Fitting a minibinder to a Polaromonas protein E-like domain

How does a small helical protein cover a patch of oily side chains without stranding the polar groups around it? That is the problem posed by a surface-adhesin protein E-like domain-containing protein from an unclassified Polaromonas. Its strands offer aromatic and aliphatic surfaces, while a neighboring helix mixes alanines with charged residues. Every effect on binding described here, like every structure, comes from computer prediction rather than laboratory measurement.

The target sequence: MKNIFTLLCIFCCTLASAQANWFTVLGDRNDPAVNTIEVDPVPIAVGGSLRTMRVRVSRSLDRISWDGVPYRSYVSEVVVDCASRTARYSALNFYRQPLWAGESHNTSVYTKANPRAMQFLDVSPNPTARIIRAACETGNVQVN

The starting binder, 64 residues long: QESEREALREVRRAIEFANEYASRNGNTVESRLEGLRLYRDRKARREGSDLVDRVIRFLERFLQ

Folding the sequences together gives this model.
């Protein structure tokens, strides 16, 4: 029973991530050779000055994360703090293939105590500030 | 909730339309926003339009 419940929780979390409504803000979702950044403009959570949203990135080349994880793409949860206008990753699910193909091979989790700023290296124009602005200025519907 | 899932499906349809529109119109964030606005205008008075409007506002803020 405990194992079945644990599997269902993991499965449900995976399905929720797979059901995001990805909107391309940089790149081309059909081209594995370019950097692509997509966001789900519907936040998963809204509370006070915080917005939790999903962001995913496909890189034009293989890369290594801060924690030494090799990857080509990732899906992330991001906590946007609209009081400070900053954003940090709370979770990353890494993929070896571009465009989020196949199964995730590694998960990294971050907290306020060990933050990793949301950043998109080697892209131009860089959408970081624009994503934060959009998240913070669109965003009071779910507070209701 | 089933009504929330239906609204999210409408957002998915809007984004799919916008991606197709953009593929013929320069494949930019601006052309995707134009596609979303066209979708909304064709779908006026349909369920889920409030969430699509929110997606449009997100992109408007993104482009400012």

The binder has three helices. The first lies against target Asn21 and Phe23, and the second covers the target strand from Phe23 to Val25. The third reaches from target Pro41 to the target helix spanning Arg130 to Thr138. Each step mutates the running best, which at first is the starting design.

After Leu59Ala, the binder is predicted to bind tighter. This third-helix position touches target Phe23 with either side chain. With alanine, binder Val29 also reaches that ring and binder Arg32 gains a hydrogen bond to the backbone of target Thr24, although binder Ile15 loses the ring. A smaller side chain may let the second helix settle against the strand. The mutation is kept.

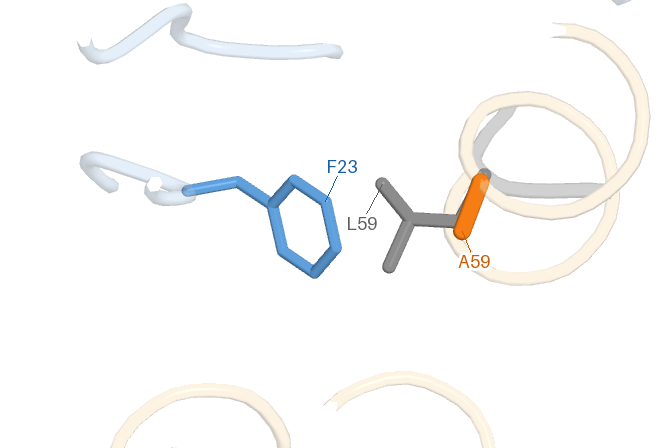
Leu59Ala beside target Phe23, with the old side chain gray, the new one orange and the target blue. The close-ups each come from a single predicted structure, whose polar contacts are dashed; the text counts only contacts that most of the models share.

Val11Ala + Val55Leu + Phe62Ile is likely a large setback. In the first helix, alanine gives up valine's contact with target Asn21. In the third, Leu55 still meets target Pro41, while Ile62 trades target Pro127 for Ala134 and loses a backbone hydrogen bond to target Arg133. Binder Arg32 also loses its new hydrogen bond. This step alone cannot apportion the blame.

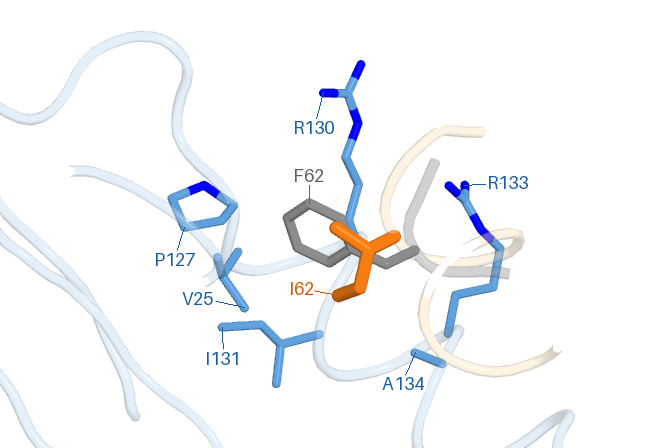
Phe62Ile among target Val25, Pro127, Arg130, Ile131, Arg133 and Ala134.

Predicted binding by the Arg32Glu variant trails far behind that of the running best. Arginine lies along target Phe23 and Thr24 and hydrogen-bonds to the latter's backbone, whereas glutamate keeps only the Phe23 contact. Being shorter and unable to donate a hydrogen bond to a carbonyl, the acidic side chain is probably a poor match for this strand.

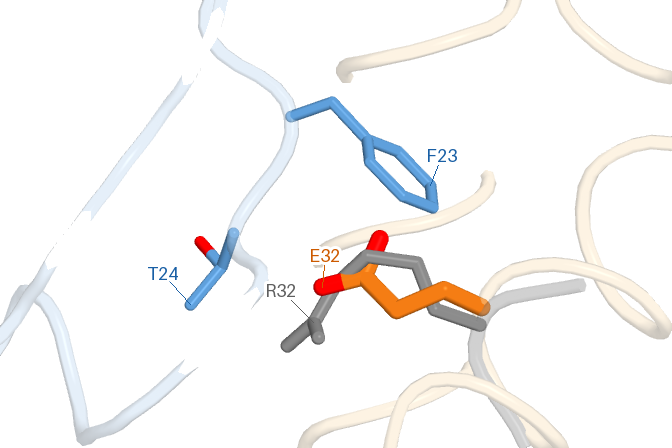
Arg32Glu next to target Phe23 and Thr24.

In the model, Leu51Ile + Arg61Gln + Phe62Leu seems to hurt binding badly. All three sit in the third helix. Position 51 leaves target Val42 and only grazes target Val143, Gln61 loses arginine's salt bridge to target Glu137, and Leu62 picks up target Phe23 and Ala134 while letting go of Pro127 and Arg133. Poorer packing at 51 is one possible cause, but it is not tested alone.

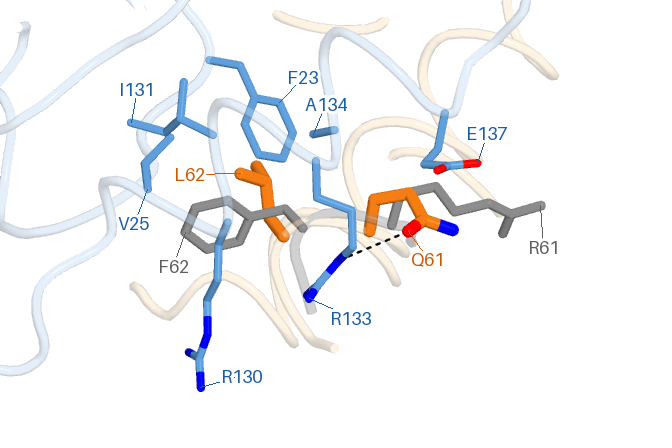
Phe62Leu and Arg61Gln with target residues including Phe23, Val25, Arg133 and Glu137.

Computed for Leu36Lys: much weaker binding to the target. Leucine in the second helix rests on target Phe23, and the lysine variant cannot be placed reliably on the target. There are no new contacts to read, but bringing a charge into this oily junction would plausibly be costly.

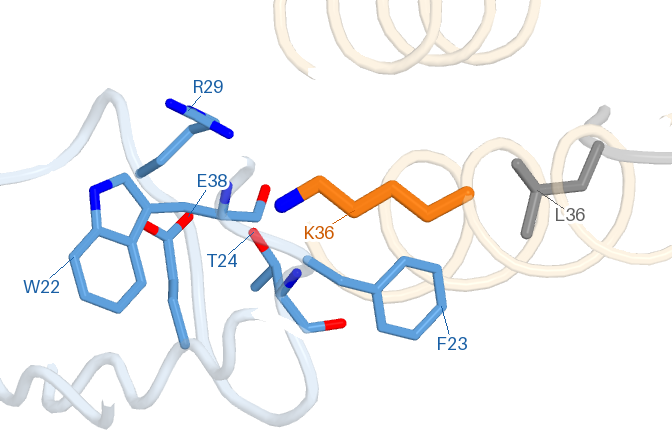
Leu36Lys, laid onto the earlier design's pose, near target Trp22, Phe23, Thr24, Arg29 and Glu38.

The Leu63Val variant is expected to bind the target less tightly than the running best. At the end of the third helix, leucine only brushes target Arg133, and valine only brushes target Arg130. Contacts shift nearby, with binder Phe58 losing target Ala135 and binder Phe62 gaining target Ala134, but they do not clearly explain the decline.

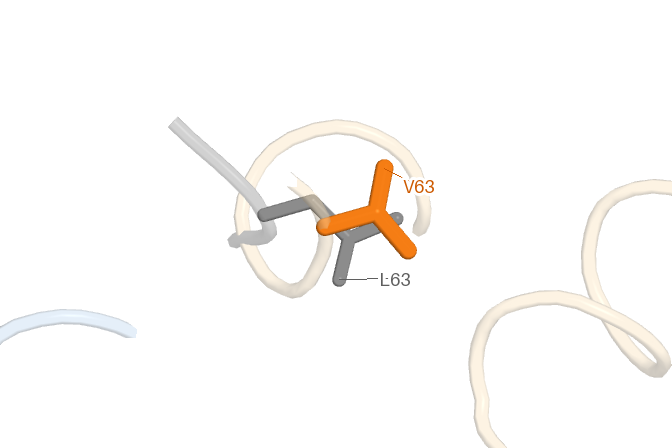
Leu63Val, with no target residue close enough to be drawn.

After Ile15Asp + Phe58Val, the binder is predicted to bind far more loosely, and no dependable arrangement of the complex emerges. Previously, Ile15 touches target Asn21, while Phe58 spans target Val39, Pro41, Ala134, Ala135 and Thr138. Valine is probably too small to fill that space, and aspartate puts a charge where a hydrocarbon was. Either or both could be responsible.

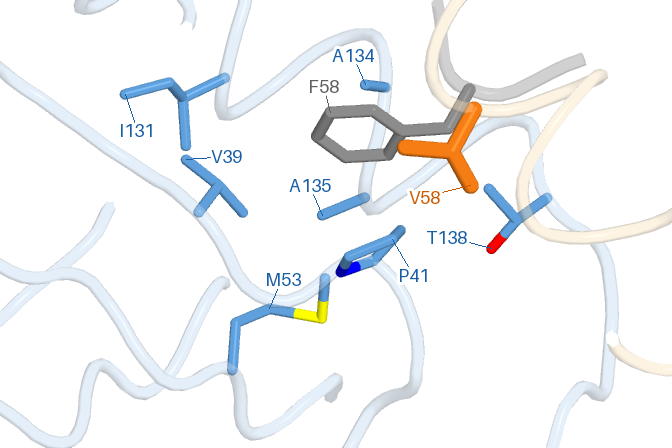
Phe58Val among target Val39, Pro41, Met53, Ile131, Ala134, Ala135 and Thr138.

Arg61Gly is likely an improvement. Glycine gives up the packing against target Ala134 and Glu137 and the salt bridge to the latter, but keeps the backbone hydrogen bond to target Arg133, which needs no side chain. Binder Phe58 now reaches target Phe23. Glycine usually destabilizes helices, so the benefit may come from a closer fit once the bulk is gone. Gly61 joins Ala59 in the running best.

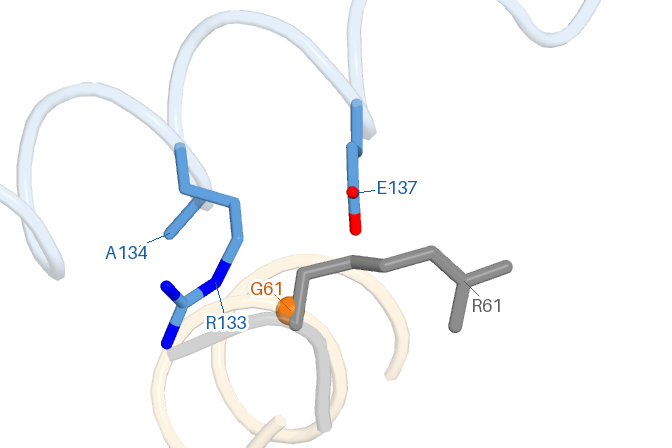
Arg61Gly opposite target Arg133, Ala134 and Glu137.

Modelled binding by the Arg57Gly variant falls short of the running best. Arginine makes only glancing contact with target Thr138, and glycine makes no lasting contact. So small a loss explains little. Position 57 lies a turn further inside the third helix than 61, where glycine's flexibility may cost more.

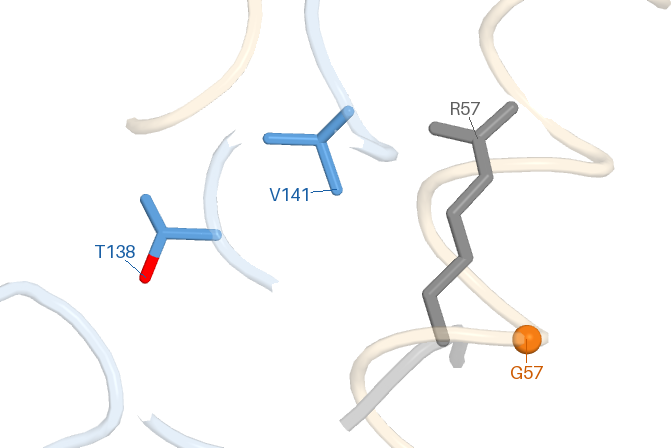
Arg57Gly near target Thr138 and Val141.

Asn27Arg + Ala59Leu + Gly61Arg seems to hurt predicted binding severely. The variant has no trustworthy position on the target. It reverses both retained mutations, restoring bulk beside target Phe23 and the target helix, and puts arginine in a binder loop that skims target Gly27 and Asp28. The starting design docks with Leu59 and Arg61, so Arg27 may well add to the damage.

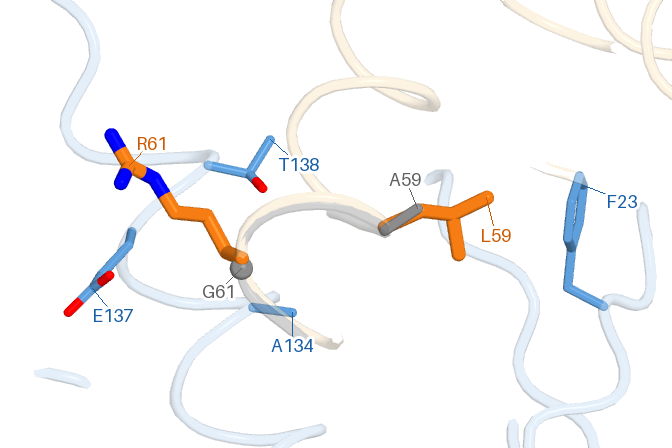
Gly61Arg and Ala59Leu with target Phe23, Ala134, Glu137 and Thr138.

Computed for Val11Ile: far weaker binding. Both side chains lean on target Asn21, and no other contact changes, so the contacts do not account for the drop. Perhaps this first-helix position has little room for an extra carbon.

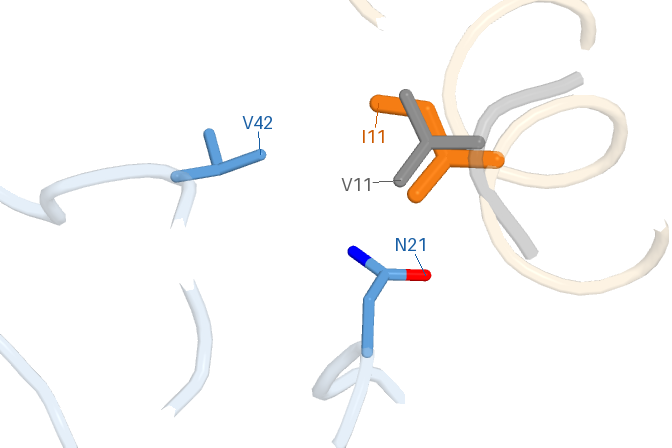
Val11Ile beside target Asn21 and Val42.

The complex with the Val55Thr variant is predicted to hold together much less tightly than that with the running best. Valine sits against target Pro41, but threonine, similar in shape with a hydroxyl replacing a methyl, just grazes target Val141. The whole binder shifts, separating binder Val11 from target Asn21 and breaking the hydrogen bond from binder Arg32 to target Thr24. In this background, the hydroxyl may be hard to accommodate.

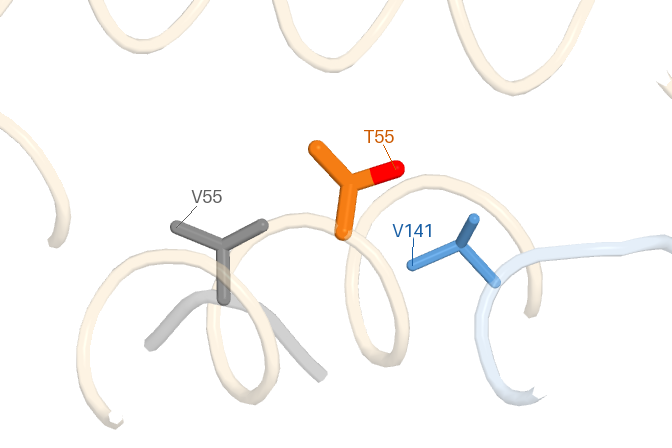
Val55Thr near target Val141, with the old binder laid onto the new pose.

After Val11Leu + Arg54Gln, the binder is expected to bind more loosely. Leu11 still touches target Asn21. In the third helix, Gln54 keeps the contact with target Thr138 and adds a hydrogen bond to the backbone of target Pro41. Given the isoleucine result, extra bulk at 11 is the likelier culprit, though the two mutations are not separated.

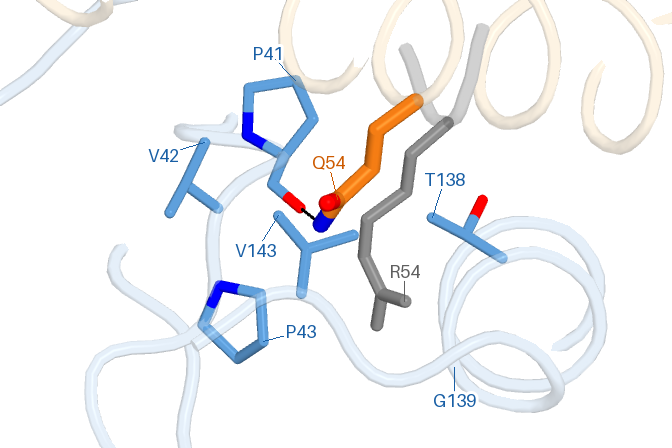
Arg54Gln with target Pro41, Val42, Pro43, Thr138, Gly139 and Val143.

Phe62Ile alone is likely a wash. Isoleucine keeps target Val25, Arg130 and Ile131 and adds Ala134, while losing target Pro127 and the backbone hydrogen bond to Arg133. This patch apparently accepts a branched hydrocarbon as readily as a ring, which suggests that the second step suffers from Val11Ala, Val55Leu or the combination. The running best keeps Phe62.

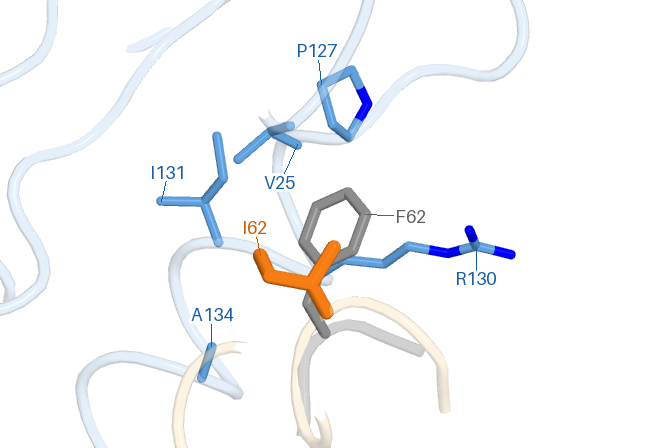
Phe62Ile against target Val25, Pro127, Arg130, Ile131 and Ala134.

Predicted binding by the Glu4Arg + Ala44Pro variant surpasses that of the running best. Glu4, early in the first helix, has no stable partner on the target, but arginine lies against target Val143 and hydrogen-bonds to the backbone of target Asn144. Binder position 44, in a loop, makes no steady target contact either way. The new hold on the target's tail is an appealing explanation, although proline could also help by stiffening the loop. Both mutations are carried forward.

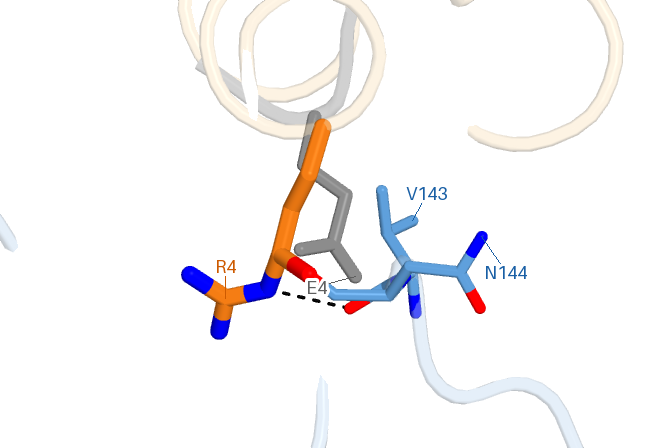
Glu4Arg beside target Val143 and Asn144.

In the model, Arg54Gln + Val55Thr + Phe62Ile seems to help binding. Position 54 exchanges a hydrogen bond to the backbone of target Thr138 for bonds to the backbones of target Pro41 and Val141. Thr55 stays on target Pro41 this time, and Ile62 covers the same patch as when tried alone. None of these mutations brings a gain in its earlier setting. Glutamine may brace the helix so that threonine fits next door, but Arg4 and Pro44 are now present too, and no single mutation can take the credit. All three are kept.

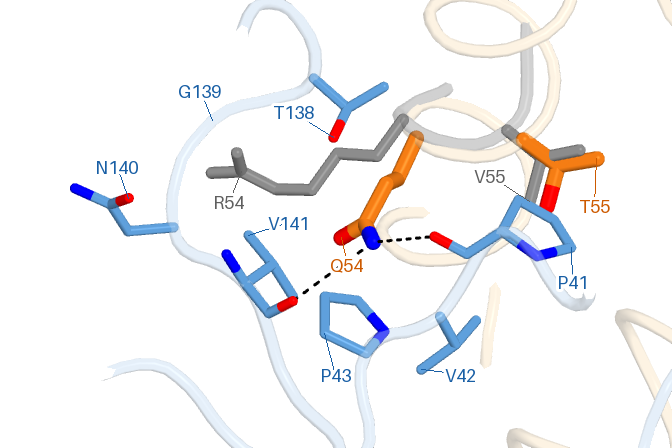
Arg54Gln and Val55Thr with target Pro41 to Pro43 and Thr138 to Val141.

This last variant is the best overall, and is predicted to bind far better than the start, with a confidently modelled interface. It carries Glu4Arg + Ala44Pro + Arg54Gln + Val55Thr + Leu59Ala + Arg61Gly + Phe62Ile.

Its sequence: QESRREALREVRRAIEFANEYASRNGNTVESRLEGLRLYRDRKPRREGSDLVDQTIRFAEGILQ

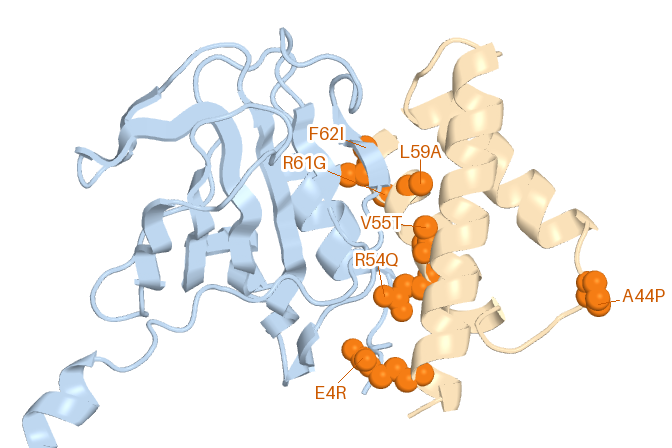
The final complex, with the target pale blue, the binder pale orange and the side chains that differ from the start as orange spheres.

For this target, the predictions favor an oily center built around target Phe23. Binder Val29, Leu36, Phe58 and Ala59 surround that ring, with Phe58 also bridging to the target helix, and either phenylalanine or isoleucine serves at binder position 62. They favor small residues at binder positions 59 and 61, even at the price of a salt bridge, and valine at 11 against target Asn21. Around the center, the favored design hydrogen-bonds to the target's backbone through binder Arg32, Gln54 and Arg4, though the last two are supported only in combinations.

The predictions argue against lysine at binder position 36, glutamate at 32, added bulk at 11, glycine at 57, valine at 63 and probably a smaller side chain at 58. Threonine at 55 is disfavored as a lone mutation, and is best used with the neighbors it has in the final design.